# Designing a minibinder for a Bacillaceae LXG domain

The target is the LXG domain of a WXG superfamily protein from Bacillaceae.

Target sequence: MGNLADVEQTASIINNAIRDLPDTFNKNKNEVSQLENEIQDLLHVIEFSSFNAHEGWKLSKQLKKARTKRRTLKNENEQIEPLLSFCKKTRNYLGELDDVIQDIHQVKKNQKNRTYRCRVLEDLQNKF

Starting binder sequence: SEADEFADLLLAMLGDDEDDEEDEEDALFLFKTFSKKAKKAEESGDEEGKEDAEFFSQVFSLIAEKNPGFAERFAQ

Backbone model:
């Protein structure tokens, strides 16, 4: 068995990543914009509203949560960004990769449908 | 404690600002804003205001202990 991987699944993962990473980048960018608005709202409330220390603590926790999520999304987009040019350049080849994936699927189907015929040990044929 | 958790929260906001000056500015804004509210709470003179002032004082003491450089930047 060695280090055999599912070739069809591996090719599909690559194809989907090239297709989906630009969409993920844009989704993250939009969510960052929404979080920036939420952070501004929280900062405005903290500066201009009346609250006791416990309420201030709660507002600060909410602010920390929003800032942490924003940082996570920005960090993810920093990792995706170097790939965007490659994704754009290779998008025209995704149809060809889809065709190859279908060819691999057909090979797997043909392999499952193979029937072995014993050449010499005919007594063992019924074990297949 | 809540004061310790709050001090850690404010310090974490500063410590994560390696690549975003707006995040550092927001953390300094929070520190200054809560310092103003603590002074107001102390001046109120009632028991709730006194408790609030003591809480903020404890938070700022913890920040100064854990990150003297941040406390110095704010003191300017």
């Amino acid at each position: 068995m060695g280090n055999l991987a599912d070739v069809e699944q591996t090719a599909s993962i690559i194809n989907n990543a090239i297709r989906d990473l630009p969409d993920t980048f844009n989704k993250n960018k939009n969510e960052v914009s929404q979080l920036e608005n939420e952070i501004q709202d929280l900062l405005h409330v903290i500066e201009f509203s009346s609250f006791n220390a416990h309420e201030g603590w709660k507002l600060s926790k909410q602010l920390k949560k929003a800032r942490t999520k924003r940082r996570t999304l920005k960090n993810e987009n920093e990792q995706i960004e170097p790939l965007l040019s490659f994704c754009k350049k290779t998008r025209n080849y995704l149809g060809e990769l889809d065709d190859v994936i279908q060819d691999i699927h057909q090979v797997k189907k043909n392999q499952k449908n193979r029937t072995y015929r014993c050449r010499v040990l005919e007594d063992l044929q019924n074990k297949f | 404690s809540e004061a310790d958790e709050f001090a850690d929260l404010l310090l974490a906001m500063l410590g994560d600002d390696e690549d975003d000056e707006e995040d550092e500015e927001d953390a300094l804004f929070l520190f200054k804003t809560f310092s103003k509210k603590a002074k107001k709470a102390e001046e109120s003179g009632d028991e709730e205001g006194k408790e609030d002032a003591e809480f903020f004082s404890q938070v700022f003491s913890l920040i100064a202990e854990k990150n003297p450089g941040f406390a110095e930047r704010f003191a300017q």

Every structure and every effect on binding described here comes from computation rather than experiment.

## The binder's second and third helices

Q: Round 1 puts valine in place of both Glu5, in the binder's first helix, and Leu30, in its second. The starting design, our baseline, cannot be placed reliably on the target, so their contacts are unknown. What happens to predicted affinity?

A: It decreases, and the baseline stays. The placement remains uncertain, so contacts offer no explanation.

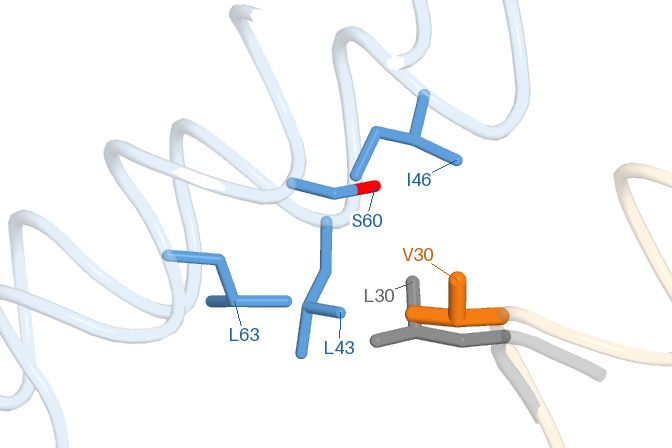
Valine in place of Leu30, with the old side chain gray, the new one orange, and target Leu43, Ile46, Ser60 and Leu63 blue. Throughout, dashed lines are the polar contacts of just the one model drawn; a bond that most other predictions lack is treated as absent in the text.

Q: Round 2 tries methionine in place of Phe34, a second-helix residue with no established partners. Does this weaken binding?

A: No, predicted binding looks unaffected, and Phe34 stays. Methionine is modelled against target Phe51 and Gly56, suggesting a patch that accepts nonpolar side chains.

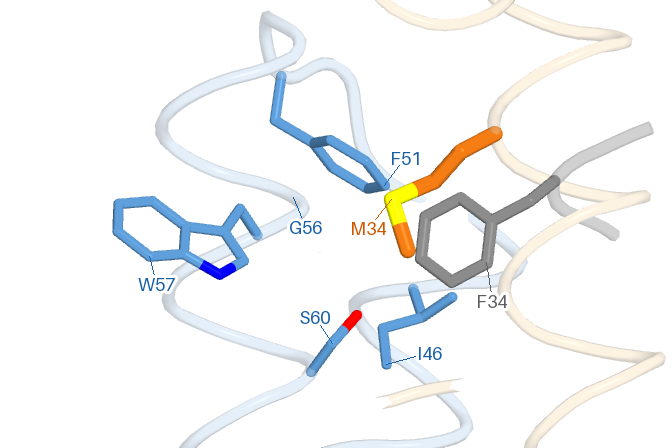
Methionine in place of Phe34, with target Ile46, Phe51, Gly56, Trp57 and Ser60.

Q: Round 3 puts phenylalanine in place of Leu30, whose partners are still unknown. Should this mutation be avoided?

A: Yes, predicted binding drops. No reliable arrangement emerges to show whether the ring's bulk is responsible.

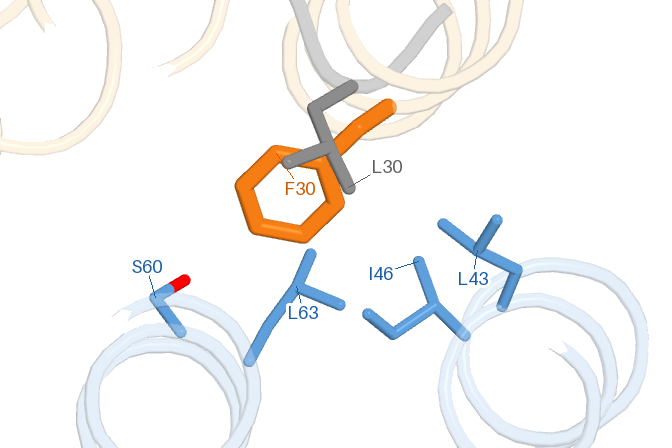
Phenylalanine in place of Leu30, with target Leu43, Ile46, Ser60 and Leu63.

Q: Round 4 combines tyrosine in place of Phe29, in the second helix, with glycine in place of Phe56, in the third. Neither ring has known contacts. How does affinity respond?

A: Computed affinity falls, and the complex stays unresolved. Glycine may destabilize the helix, but the two effects cannot be separated.

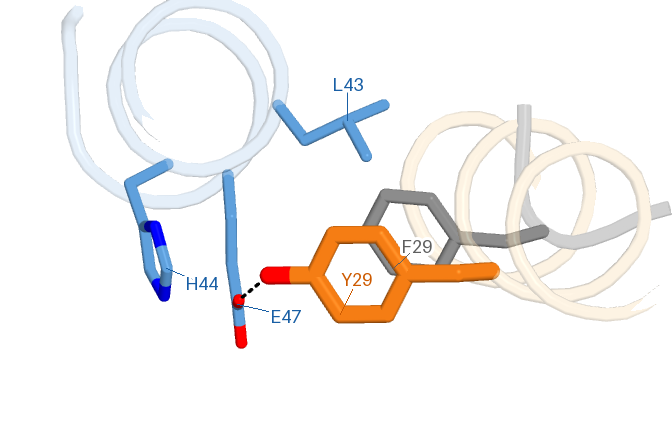
Tyrosine in place of Phe29, with target Leu43, His44 and Glu47.

## The first helix and the adjoining loop

Q: Round 5 places arginine instead of Met13 in the first helix, where contacts are also undefined. Does it weaken binding?

A: Yes, according to the prediction. Without a trustworthy placement, the cause is unclear.

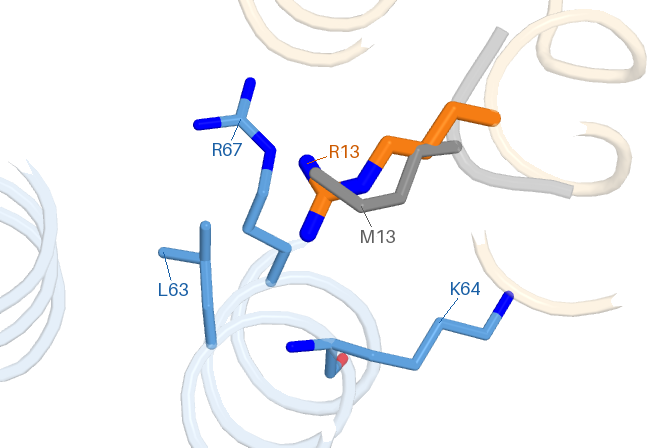
Arginine in place of Met13, with target Leu63, Lys64 and Arg67.

Q: Round 6 uses glutamate in place of Met13 and, in the loop, tyrosine in place of Asp17 and glutamate in place of Asp20. None has known partners. Should we avoid this combination?

A: Yes, modelled binding drops, again with no dependable contacts. Both charges at position 13 have now appeared in poorer designs, although the loop mutations could be responsible here.

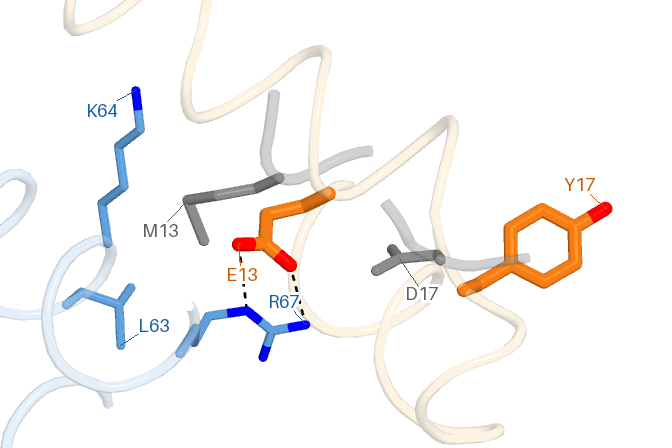
Glutamate in place of Met13 and tyrosine in place of Asp17, with target Leu63, Lys64 and Arg67.

## Aromatic positions on the second and third helices

Q: Round 7 rebuilds the still unplaced second helix, with phenylalanine in place of Leu30, valine in place of Thr33 and serine in place of Phe34. What is the effect on affinity?

A: Predicted affinity decreases. The geometry remains doubtful, but the result agrees with round 3, where Phe30 alone is unfavorable.

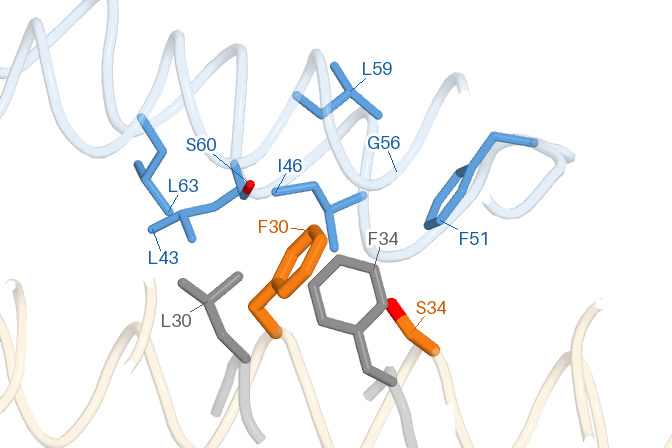
Phenylalanine in place of Leu30 and serine in place of Phe34, with target Leu43, Ile46, Phe51, Gly56 and Leu63.

Q: Round 8 puts tyrosine in place of Phe56, whose third-helix ring has no assigned partner. Does the added hydroxyl weaken binding?

A: No, it strengthens predicted binding, and this design becomes the baseline. The binder now has a defined placement, with Tyr56 against target Ala53. A more polar ring may suit a partly exposed site, though no hydrogen bond to the target appears to explain the gain.

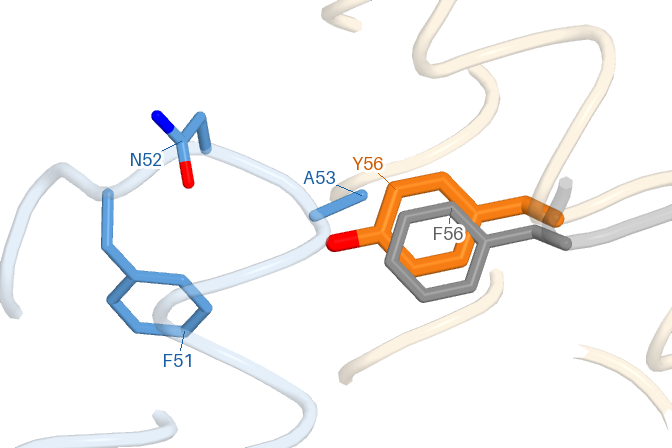
Tyrosine in place of Phe56, with target Phe51, Asn52 and Ala53.

## Along the target helix from Trp57 to Arg71

Q: The binder's loop residue Asp17 forms a salt bridge with target Arg71. Should round 9's methionine in place of Asp17 be avoided?

A: Not necessarily; it is predicted to be neutral, and the baseline stands. Methionine finds no lasting contact, so the lost bridge probably contributes little, as is common for exposed charge pairs.

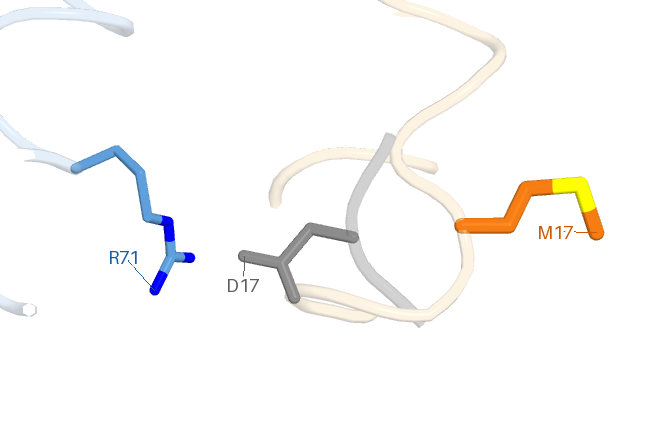
Methionine in place of Asp17, with target Arg71.

Q: Round 10 alters the first helix, with aspartate in place of Glu5, which rests on target Trp57, and isoleucine in place of Leu9, which meets target Ser60, Lys61 and Lys64. How does affinity change?

A: Computed affinity increases, and both mutations are kept. Asp5 adds a hydrogen bond to target Trp57, Ile9 retains leucine's partners, and binder Phe6 gains contact with target Gly56. The shorter acid may be better positioned for the indole NH, but neither mutation is tested alone.

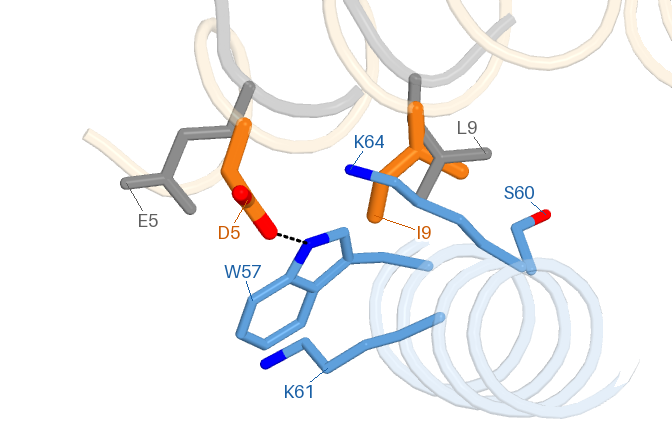
Isoleucine in place of Leu9 and aspartate in place of Glu5, with target Trp57, Ser60, Lys61 and Lys64.

Q: Round 11 puts methionine in place of Asp23, a second-helix residue salt-bridged to target Arg67. Does this weaken binding?

A: No, predicted binding strengthens, and Met23 joins the baseline. It lies against target Arg67, while binder Glu22 gains bridges to target Arg67 and Arg70, and binder Asp5 to target Lys61. Binder Phe6 and Phe34 lose contact with target Ser60 and Ile46, respectively. Methionine plausibly supports the arginine's long side chain while the neighboring acid takes over the charge pairing.

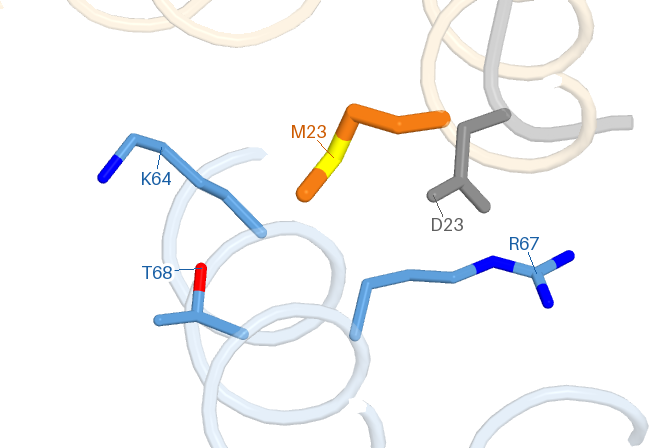
Methionine in place of Asp23, with the old binder overlaid on the new placement beside target Lys64, Arg67 and Thr68.

Q: Binder Glu22 now leans on target Arg67 and bridges both it and target Arg70. Should we avoid aspartate in place of Glu22 in round 12?

A: Yes, on this baseline predicted binding drops. Asp22 makes no stable contact, and binder Asp5 loses its bridge to target Lys61, although binder Phe6 regains target Ser60. In this particular arrangement, the shorter acid seems unable to reach the arginines.

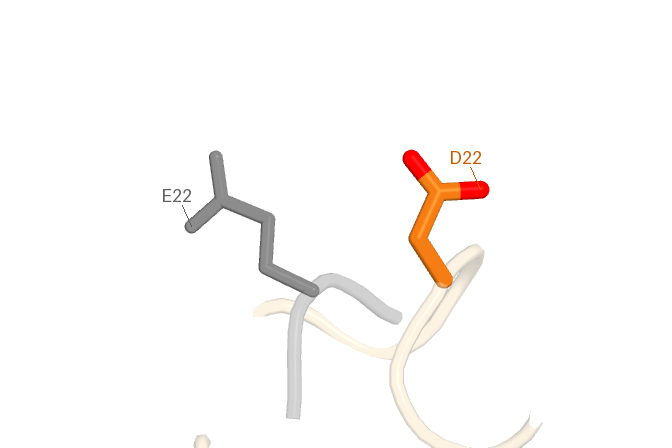
Aspartate in place of Glu22, with the old binder overlaid on the new placement and no target residue near enough to draw.

## The loop and its flanking helices

Q: Round 13 puts valine in place of both Asp19, a loop residue grazing target Arg71, and Thr33, a second-helix residue against target Ile46. What happens to affinity?

A: There is no discernible predicted effect, and neither is adopted. Val19 has no persistent partner, and binder Met13 loses target Leu63. Val33 keeps target Ile46, probably because valine and threonine have similar shapes.

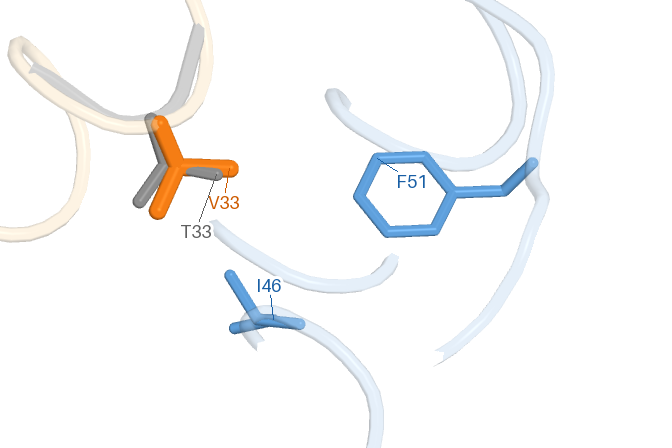
Valine in place of Thr33, with target Ile46 and Phe51.

Q: Round 14 tests only valine in place of Asp19. Does replacing this glancing partner of target Arg71 weaken binding?

A: No, modelled binding looks unaffected, and Asp19 stays. Valine again holds no contact, while binder Phe6 picks up target Ser60. Position 19 appears peripheral.

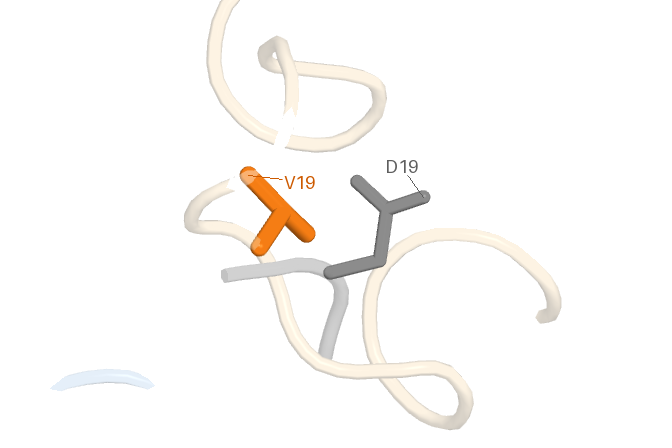
Valine in place of Asp19, with no target residue close enough to show.

Q: Round 15 puts leucine in place of Phe6, which touches target Gly56 and Trp57 from the first helix. It adds aspartate in place of Glu22, the partner of target Arg67 and Arg70, and valine in place of Thr33, beside target Ile46. Should this trio be avoided?

A: No, it boosts predicted binding, and all three enter the baseline. Leu6 keeps only target Trp57, Val33 keeps target Ile46, and Asp22 now holds both arginine bridges. Binder Glu2 gains target His54, while binder Asp5 loses its bridge to target Lys61 and binder Met13 loses target Leu63. The companion mutations may shift the binder enough for the shorter acid to reach, but no single mutation can take the credit.

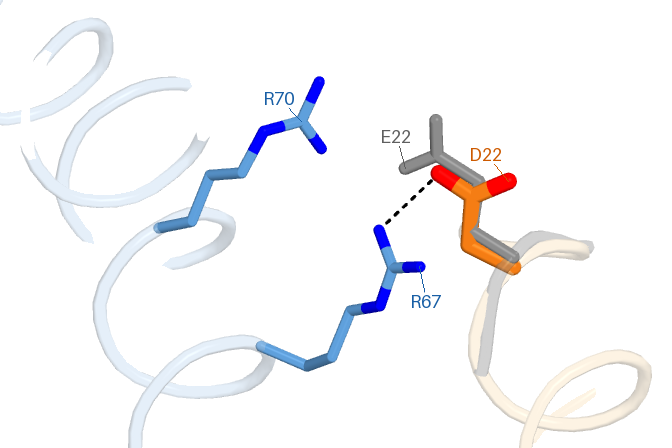
Aspartate in place of Glu22, with target Arg67 and Arg70.

## From the target's Ala53 patch across the binder

Q: Round 16 puts tryptophan in place of Phe55, a third-helix residue resting on target Ala53. How does affinity respond?

A: Predicted affinity decreases, so Phe55 stays. Tryptophan touches target Ala53 and Trp57, but binder Lys37 loses its hydrogen bond to the backbone of target Ser49. Binder Asp52 also loses its packing and backbone hydrogen bond with target Ala53. The larger ring probably pushes these neighbors out of position.

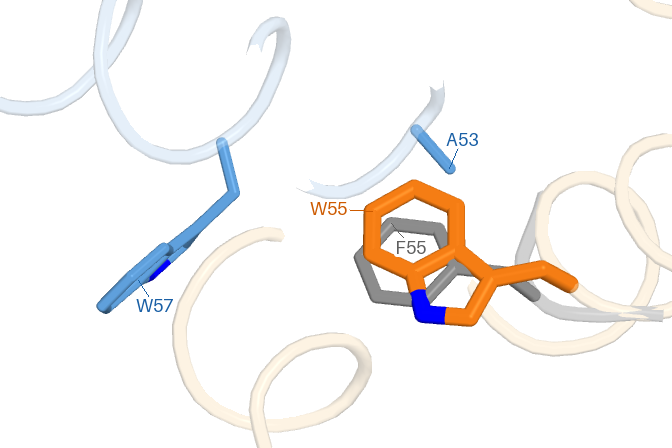
Tryptophan in place of Phe55, with target Ala53 and Trp57.

Q: Round 17 tries glycine in place of Asp17, a loop residue that by now has no regular target partner. Does it weaken binding?

A: No, computed binding is about the same, and the baseline stands. Glycine also lacks a partner, and binder Ile9 regains target Ser60. Binder Asp20 takes over from binder Asp16 in bridging target Arg71, suggesting that the loop's acids can substitute for one another.

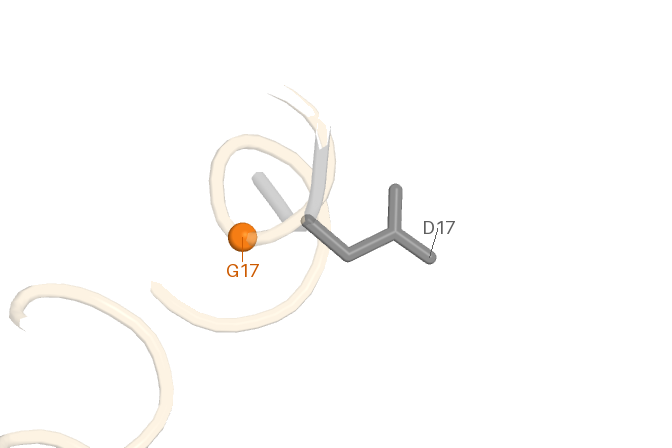
Glycine in place of Asp17, with no target residue within drawing range.

Q: Round 18 puts isoleucine in place of both Leu11, in the first helix, and Glu42, in the second. Neither consistently touches the target. Should the pair be avoided?

A: Not necessarily; the prediction is neutral, and the pair is not kept. Neither isoleucine engages the target, which may be why. Binder Ile9 gains target Ser60, while binder Asp22 loses its bridge to target Arg70 and binder Lys37 its hydrogen bond to target Ser49.

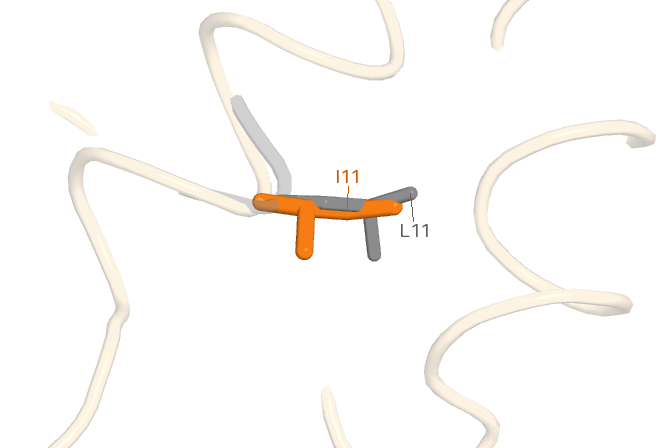
Isoleucine in place of Leu11, with no target residue near enough to appear.

## The whole interface

The best design comes from round 15 and is predicted to bind far better than the start, with a confidently modelled interface. Its new residues are Asp5, Leu6, Ile9, Asp22, Met23, Val33 and Tyr56.

Final binder sequence: SEADDLADILLAMLGDDEDDEDMEEDALFLFKVFSKKAKKAEESGDEEGKEDAEFYSQVFSLIAEKNPGFAERFAQ

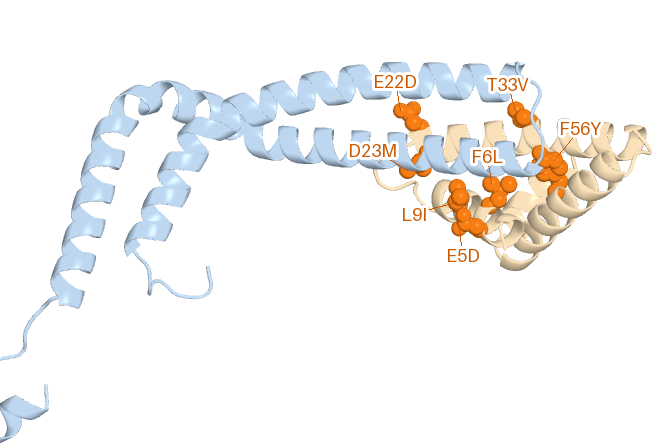
The final complex, with the target pale blue, the binder pale orange and side chains that differ from the start as orange spheres.

The predictions favor a nonpolar face on the binder's second helix, where Phe29, Leu30 and Val33 surround target Ile46, and binder Phe34 covers target Phe51 and Gly56. On the third helix, they favor Phe55 and Tyr56 against target Ala53. Nearby, binder Lys37 and Asp52 supply hydrogen bonds to the target backbone.

On the first helix, the favored design uses the acids Glu2 and Asp5 to hydrogen-bond with target His54 and Trp57. The binder's nonpolar Leu6, Ile9 and Met13 lie along target Trp57, Lys61 and Lys64. Target Arg67, Arg70 and Arg71 are met by acids at binder positions 16, 22 and 26, with methionine preferred over aspartate at 23.

The predictions discourage phenylalanine at binder position 30 and arginine at 13, at least in the starting design, and tryptophan at 55. They show little to gain from the mutations tried at 11, 17, 19 and 42. At 22, they favor an acid that reaches target Arg67 and Arg70, and whether aspartate does so depends on the rest of the binder.